Editing a nanobody against CcmA

The target is the cell shape determination protein CcmA from bacterial division WOR-3: MNKDDKIDSVIGKSTTIHGDVKVNGSIKVDGKVEGNVTSKESALIGKESTVKGNISCRSAVVGGKVQGNINAQDVIEFQSGAEMYGDVVCKGLIVEKGVFFEGNCRMSQETKESNK

The starting nanobody, numbered sequentially along its chain: EVQLQASGGGLVQAGGSLRLSCAASGSISSDYSLAWYRQSPGKERELVAKSVLGFVIQADSVKGRFTISNDAAKNTVDLQMNSLKPEDTAVYYCNARNLKRLRNSGDGDGVWGQGTQVTVSS

Predicted complex (target, then binder):
């Protein structure tokens, strides 16, 4: 089984973390994180979860509340009910109906080595 | 282009089980978002369950009762429905979207299968 395709960590609904979280695989956040979340793969921010800090990942699915910036290498999907306060960087963006978004989005092309 | 065909619907009594299957004409990879939706008469289509980026997302009304799965060898997306209730009566639709081709496709919805009717009697 490819480790890049499975969830390595789950932060449960009753858990609050004060501090940064680094995961080599994918992470599912159902609780609260006050700090930065870094995943080398995918991050799911569940419907009842809150992240106050920045998220760095390959791709993300956001159903909950994020107060901070998201830097994704590939795709971000915001699901109905999600609240985003901050800026996002990604290659592709999916936004369902009923998403609150306050901030900027930049969809970058990654294939160039030169700046800008 | 992937094409989808849903099957497995039917009439079942409350408390019973059904398994819906959605066959794809092309290879389904981890780059696909795969979902089941349903629509009751007079209501808008609603998400039932979705498999995306290795995560499973379910509607609250079906949590603990429905399970979405995919079989790469059979090229299907299945929905196992247990403990069925009359309010689950609806036409069920499967959907697939290639997450790596959003820039090139220009569409937002991806590909939909034909619906399959599920009727749950009390």
């Amino acid at each position: 089984m490819n480790k890049d395709d499975k969830i390595d960590s789950v932060i449960g609904k009753s858990t609050t973390i004060h501090g940064d979280v680094k995961v080599n695989g994918s992470i599912k956040v159902d609780g609260k994180v006050e700090g930065n979340v870094t995943s080398k793969e995918s991050a799911l921010i569940g419907k009842e979860s809150t992240v106050k800090g920045n998220i760095s990942c390959r791709s993300a699915v956001v159903g909950g509340k994020v107060q901070g910036n998201i830097n994704a290498q590939d795709v971000i999907e915001f699901q109905s009910g999600a609240e985003m306060y901050g800026d996002v960087v990604c290659k592709g963006l999916i936004v369902e109906k009923g998403v609150f978004f306050e901030g900027n989005c930049r969809m970058s092309q990654e294939t160039k080595e030169s700046n800008k | 282009e992937v094409q989808l065909q849903a099957s497995g619907g039917g009439l079942v009594q409350a408390g019973g089980s059904l398994r819906l299957s959605c066959a794809a004409s092309g290879s389904i990879s981890s780059d696909y978002s795969l979902a089941w939706y349903r629509q009751s008469p007079g209501k808008e289509r609603e998400l039932v369950a979705k498999s995306v980026l290795g995560f499973v997302i379910q509607a609250d009304s079906v949590k603990g009762r429905f399970t979405i799965s995919n079989d790469a060898a059979k090229n299907t997306v299945d929905l196992q429905m247990n403990s069925l209730k009359p309010e689950d009566t609806a036409v069920y639709y499967c959907n697939a979207r290639n997450l790596k081709r959003l820039r090139n496709s220009g569409d937002g919805d991806g590909v939909w299968g034909q619906g399959t009717q599920v009727t749950v009697s009390s």

All structures and outcomes here come from comparing computed models of the complex, not from measurement.

1. Binder Gly54, in CDR2, only grazes target Ile7. Does editing Gly54 to Val hurt binding? No, predicted binding improves greatly, and this candidate becomes the baseline. Val54 rests against target Asp5. It probably fills space that glycine leaves empty, and may also steady the binder's loop.

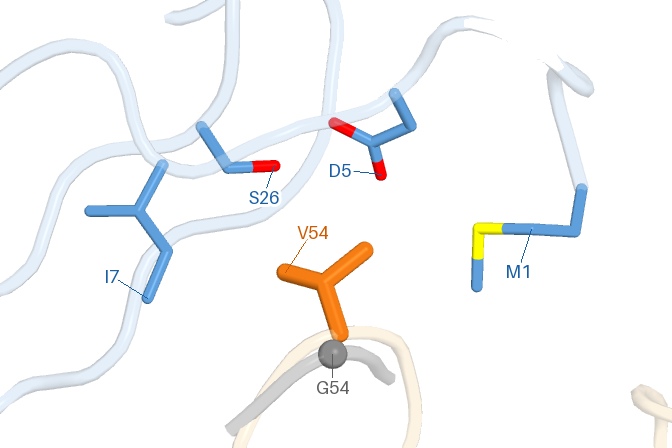
Gly54 to Val, with the old residue in gray, the new one in orange, and target Met1, Asp5, Ile7 and Ser26 in blue. Here and below, any dashes link polar atoms that lie close in one sampled model; the text follows the consensus of the predictions, so the two can differ.

2. Binder Ser105, in CDR3, has no lasting contact with the target. Does Ser105 to Ala weaken or strengthen the grip? Neither: the modelled grip is essentially unchanged, and the baseline keeps serine. Alanine finds no partner either, which suggests that the hydroxyl contributes little here.

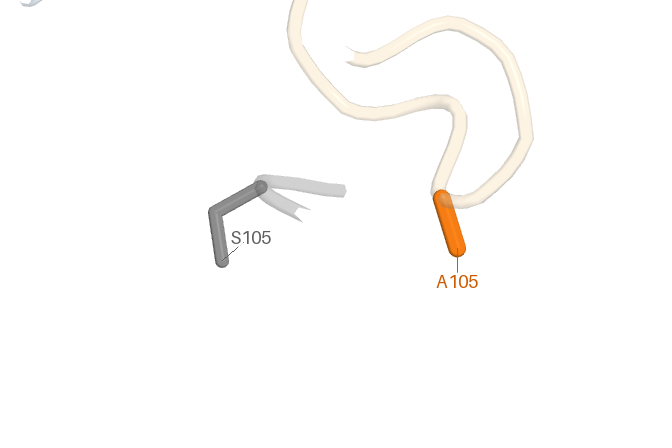
Ser105 to Ala, with the old binder laid onto the new pose and no target residue close enough to draw.

3. Binder Val52, in CDR2, lies against target Val61. Does binding survive Val52 to Ile intact? Yes, it is predicted to improve, and Ile52 joins Val54 in the baseline. Isoleucine keeps the contact with target Val61 and also reaches Glu77. Its extra carbon seems to fit these strands more closely while preserving valine's branched shape.

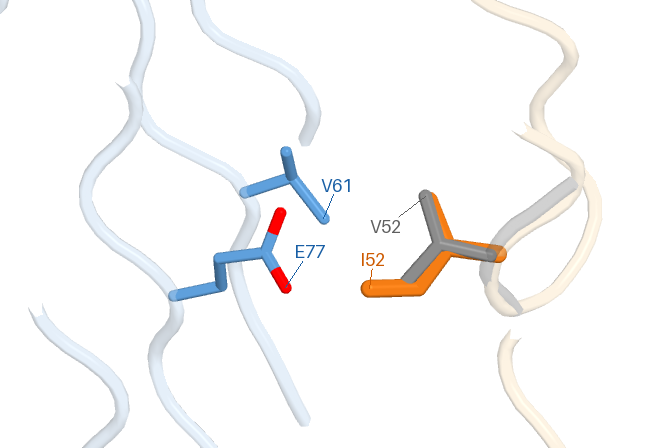
Val52 to Ile, with target Val61 and Glu77.

4. Binder Leu53, in CDR2, sits on target Ser59. Does Leu53 to Ser compromise recognition? Yes, predicted recognition is severely compromised, and the edit is dropped. The binder can no longer be placed reliably on the target, so its contacts cannot be read. A small polar side chain probably removes nonpolar bulk that this loop needs to cover the strand.

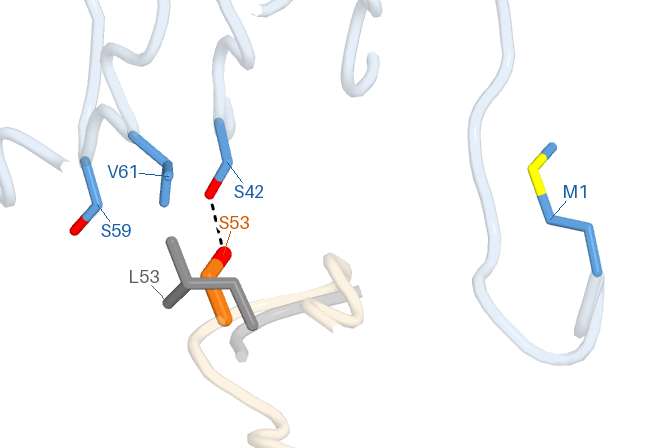
Leu53 to Ser, with target Met1, Ser42, Ser59 and Val61.

5. Binder Ile52 touches target Val61 and Glu77, while binder Arg97, in CDR3, leans on target Ile94. Do Ile52 to Phe and Arg97 to Asp together hurt binding? Yes, modelled binding suffers badly, and neither is kept. No dependable arrangement of the complex emerges. The ring may be too large for its space, or the aspartate may be repelled by target Glu77 and Glu96, but this candidate cannot separate the two.

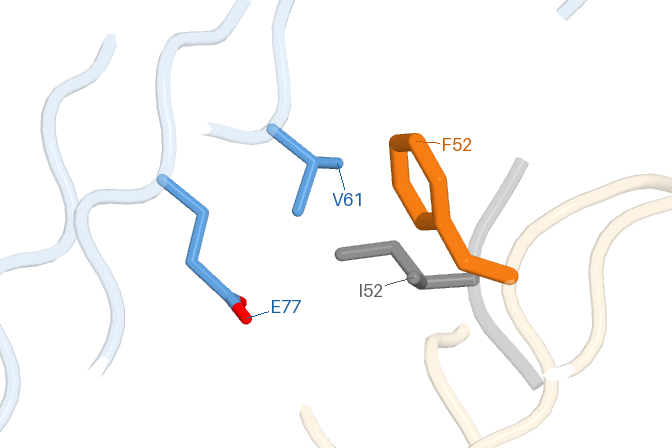
Ile52 to Phe, with the candidate laid onto the earlier design's pose beside target Val61 and Glu77.

6. In the baseline, binder Val54 now meets both Asp5 and Ile7 of the target. Does Val54 to Ile loosen or tighten the grip? Neither: the computed grip is about the same, so valine stays. Isoleucine keeps both partners and adds target Lys6. Valine apparently already supplies what is useful against this loop.

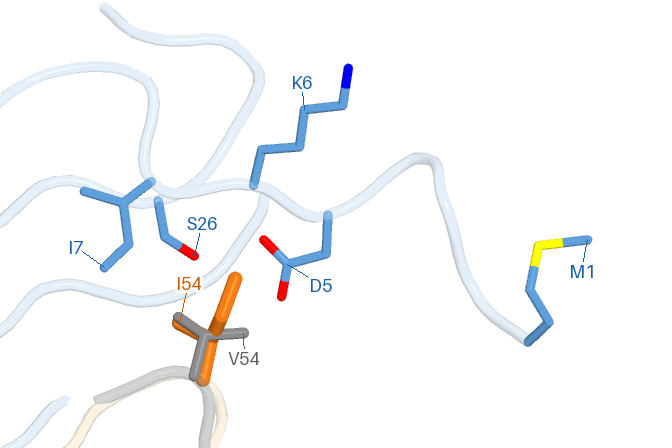
Val54 to Ile, with target Met1, Asp5, Lys6, Ile7 and Ser26.

7. Binder Phe55, in CDR2, nestles among target Ile7, Ser42, Ala43 and Leu44, and binder Arg103, in CDR3, touches target Lys91. Does binding survive Phe55 to Tyr and Arg103 to Asp intact? No, it is predicted to weaken, and the baseline stands. Tyr55 keeps the old contacts, adds target Ile27, and hydrogen-bonds to the backbone of Ile27, Ser42, Ala43 and Leu44. Asp103 leaves target Lys91 and only brushes Gln109. The new bonds may not repay the cost of burying a hydroxyl, or the loss may come from removing the arginine.

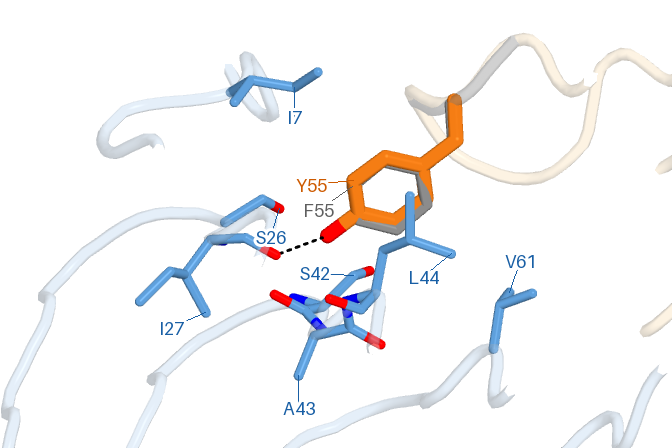
Phe55 to Tyr, with target Ile7, Ile27, Ser42, Ala43 and Leu44 among the residues drawn.

8. With binder Phe55 seated among those same target residues, Ile7, Ser42, Ala43 and Leu44, does Phe55 to Ile compromise recognition? Yes, modelled recognition falls sharply, and phenylalanine stays. The binder's position on the target becomes uncertain. Isoleucine is also nonpolar, so this site probably needs the reach and flat face of a ring.

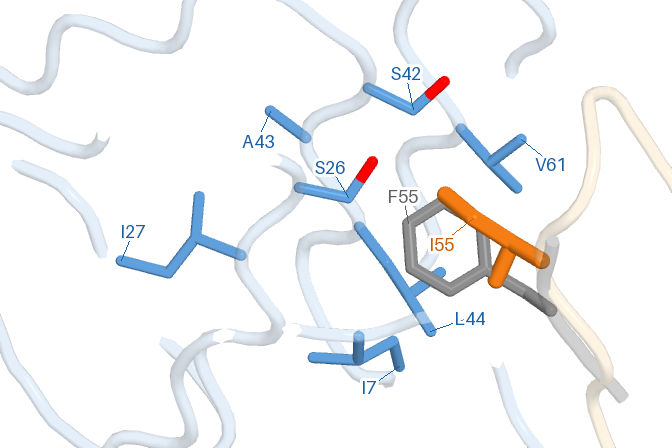
Phe55 to Ile, with target Ile7, Ile27, Ser42, Ala43 and Leu44 among the residues drawn.

9. Binder Asp31, in CDR1, has no regular partner on the target. Does Asp31 to Ile hurt binding? Yes, predicted binding suffers, and the edit is set aside. Ile31 has no partner either, but the binder shifts. Its Tyr32 now meets target Val75 and Ile94 and hydrogen-bonds to Glu77. Meanwhile, binder Lys50 loses its salt bridge to target Glu96, and binder Ile52 parts from target Glu77. The harm seems indirect, with the new contacts failing to replace those lost in CDR2.

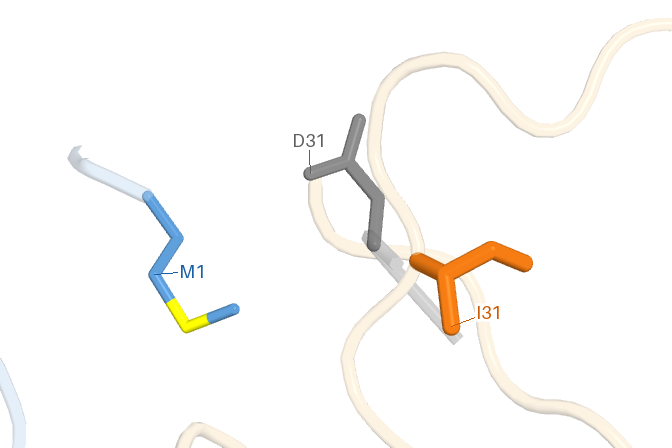
Asp31 to Ile, with target Met1.

10. Binder Lys100, in CDR3, forms a salt bridge with target Asp74. Does Lys100 to Arg weaken or strengthen the grip? Neither: the predicted grip hardly changes, and lysine remains. Arginine keeps the positive charge but only skims target Asp74, suggesting that a close salt bridge here is dispensable.

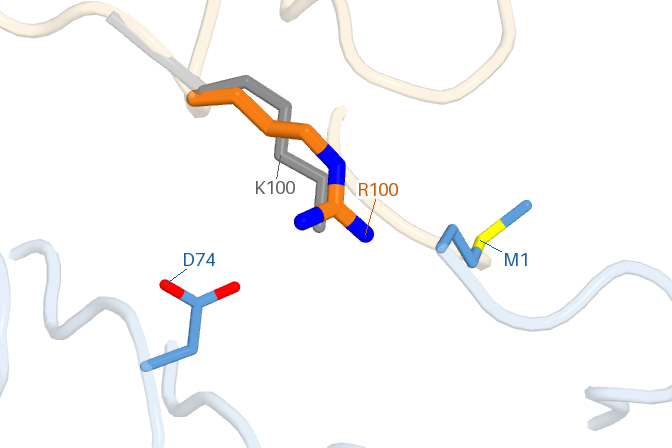
Lys100 to Arg, with target Met1 and Asp74.

11. Binder Tyr32, in CDR1, makes no consistent target contact in the baseline, while binder Val54 touches target Asp5 and Ile7. Does binding come through Tyr32 to Trp and Val54 to Asp intact? No, it is computed to weaken, and both are dropped. Trp32 stays unengaged. Asp54 turns to target Lys6 and Ser26, hydrogen-bonding to the latter, and binder Ser51 and the Leu53 backbone gain hydrogen bonds to target Lys3. A carboxylate plausibly suits the neighborhood of acidic Asp5 and nonpolar Ile7 poorly, though the tryptophan may contribute.

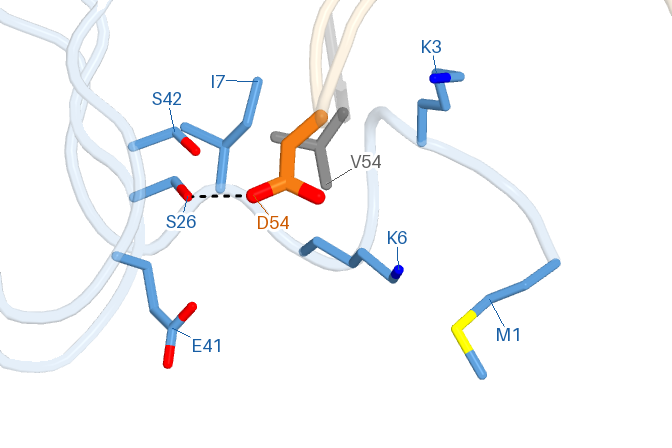
Val54 to Asp, with target Lys3, Lys6, Ile7 and Ser26 among the residues drawn.

12. Binder Val54 lies on target Asp5 and Ile7, and binder Arg103 on target Lys91. Do Val54 to Leu and Arg103 to Asp compromise recognition? Yes, predicted recognition declines, and the baseline is unchanged. Leu54 touches target Asp5 and Lys6 but misses Ile7, and Asp103 has no stable contact, although binder Ile57 picks up target Gln79. Arg103 to Asp is suspect because it also appears in candidate 7, but leucine's different branching could matter too.

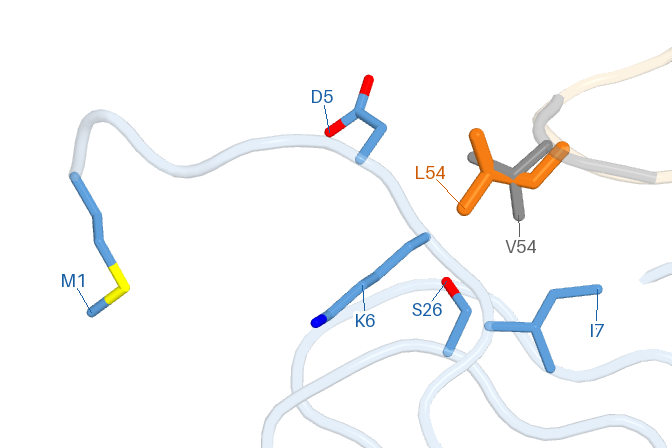
Val54 to Leu, with target Met1, Asp5, Lys6, Ile7 and Ser26.

13. Binder Ser30, in CDR1, has no settled target contact, and binder Leu99, in CDR3, lightly brushes target Val75 and Ile94. Do Ser30 to Val and Leu99 to Phe hurt binding? Yes, expected binding suffers greatly, and neither is carried forward. Val30 reaches target Lys3, and Phe99 settles on target Val75, which binder Leu102 no longer touches. The ring may crowd out a well-placed neighbor, but its effect is not isolated from that of Val30.

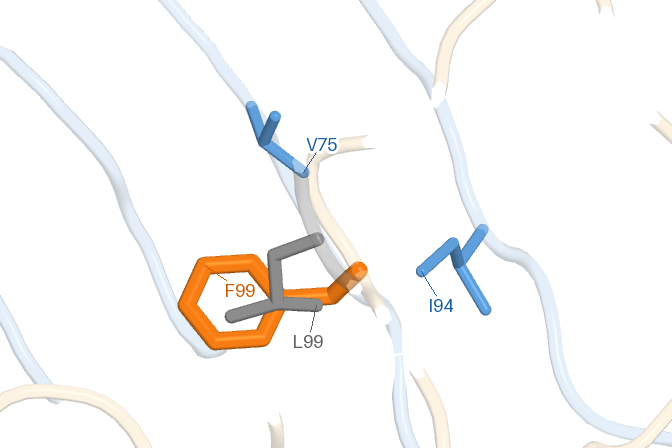
Leu99 to Phe, with target Val75 and Ile94.

14. Binder Val54 contacts target Asp5 and Ile7, and binder Lys100 pairs with target Asp74. Do Val54 to Asp and Lys100 to Arg weaken or strengthen the grip? They weaken the modelled grip greatly, so the baseline holds. Asp54 gives up both old partners to touch and hydrogen-bond with target Ser26, while Arg100 retains the salt bridge. Because Lys100 to Arg is neutral alone, the aspartate is the likelier cause, consistent with candidate 11.

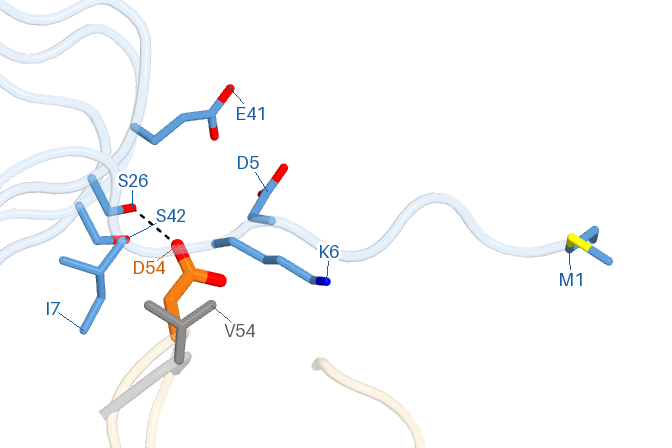
Val54 to Asp, with target Asp5, Lys6, Ile7 and Ser26 among the residues drawn.

15. Binder Leu53 rests on target Ser59, and binder Asn104, in CDR3, has no persistent target contact. Do Leu53 to Phe and Asn104 to Tyr compromise recognition? No, predicted recognition improves, and both enter the baseline. Phe53 spreads across target Ser42, Ser59, Val61 and Val75, and Tyr104 covers target Leu93 and Val95. Binder Arg97 gains a salt bridge to target Glu96, binder Leu99 meets target Val75, and the backbones of binder Arg103 and target Leu93 hydrogen-bond. Both rings plausibly bury nonpolar strand surface, but neither can be credited alone.

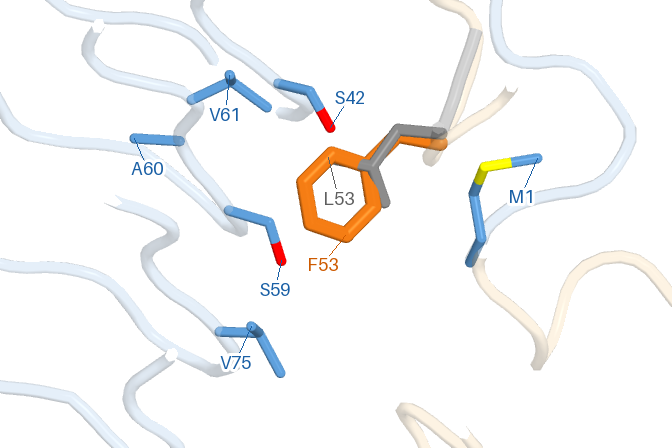
Leu53 to Phe, with target Ser42, Ser59, Val61 and Val75 among the residues drawn.

16. Binder Arg97 now lies against target Ile94 and forms a salt bridge with Glu96. Does Arg97 to Leu hurt binding? No, it is predicted to be essentially neutral, and arginine stays. Leucine keeps the Ile94 contact without the bridge. Binder Asp107 trades a hydrogen bond to the backbone of target Val95 for one to that of Lys97 and moves away from the like charge of target Glu96, while binder Leu99 leaves target Val75. Covering Ile94 may matter more than the charge, or these changes may offset one another.

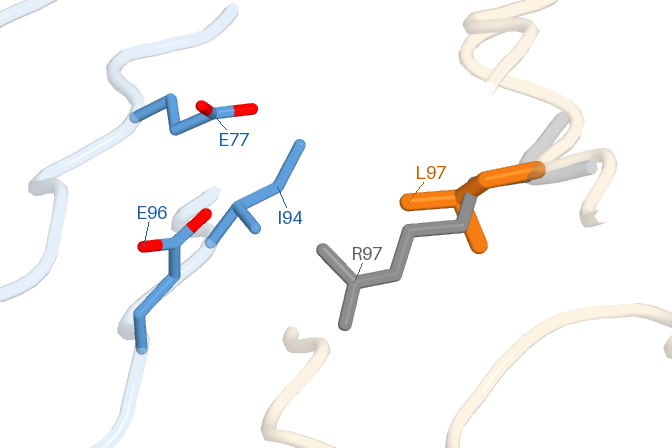
Arg97 to Leu, with target Glu77, Ile94 and Glu96.

The best design is candidate 15, which carries Val52 to Ile, Leu53 to Phe, Gly54 to Val and Asn104 to Tyr. Its interface is modelled with confidence, and it is predicted to bind far better than the starting nanobody.

Its sequence is: EVQLQASGGGLVQAGGSLRLSCAASGSISSDYSLAWYRQSPGKERELVAKSIFVFVIQADSVKGRFTISNDAAKNTVDLQMNSLKPEDTAVYYCNARNLKRLRYSGDGDGVWGQGTQVTVSS

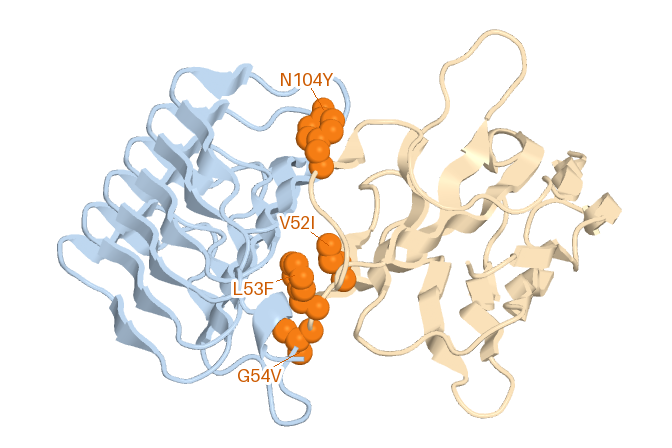
The whole final complex, with the target in pale blue, the binder in pale orange, and side chains that differ from the start as orange spheres.

Against CcmA, the predictions favor a run of well-fitted nonpolar side chains in CDR2. Binder position 52 suits isoleucine against target Val61 and Glu77. Position 53 needs bulk over target Ser59, with phenylalanine in the best design. Position 54 takes valine or isoleucine beside target Asp5, and position 55 favors phenylalanine among target Ile7, Ile27, Ser42, Ala43 and Leu44. Nearby, binder Lys50 pairs with target Glu77 and Glu96, though no candidate edits it.

In CDR3, the favored design covers target Val75 and Ile94 with binder Arg97, Leu99 and Leu102, lays Tyr104 over target Leu93 and Val95, and makes backbone hydrogen bonds along that strand. The salt bridges from binder positions 97 and 100 appear less important.

The predictions argue against serine at binder position 53, isoleucine at 55 or 31, and probably aspartate at 54. Phenylalanine at 52 or 99 and aspartate at 97 or 103 also call for caution, though each is seen only alongside another edit. Across these candidates, extra hydrogen bonds do not by themselves bring better predicted binding, and every gain accompanies added side-chain packing.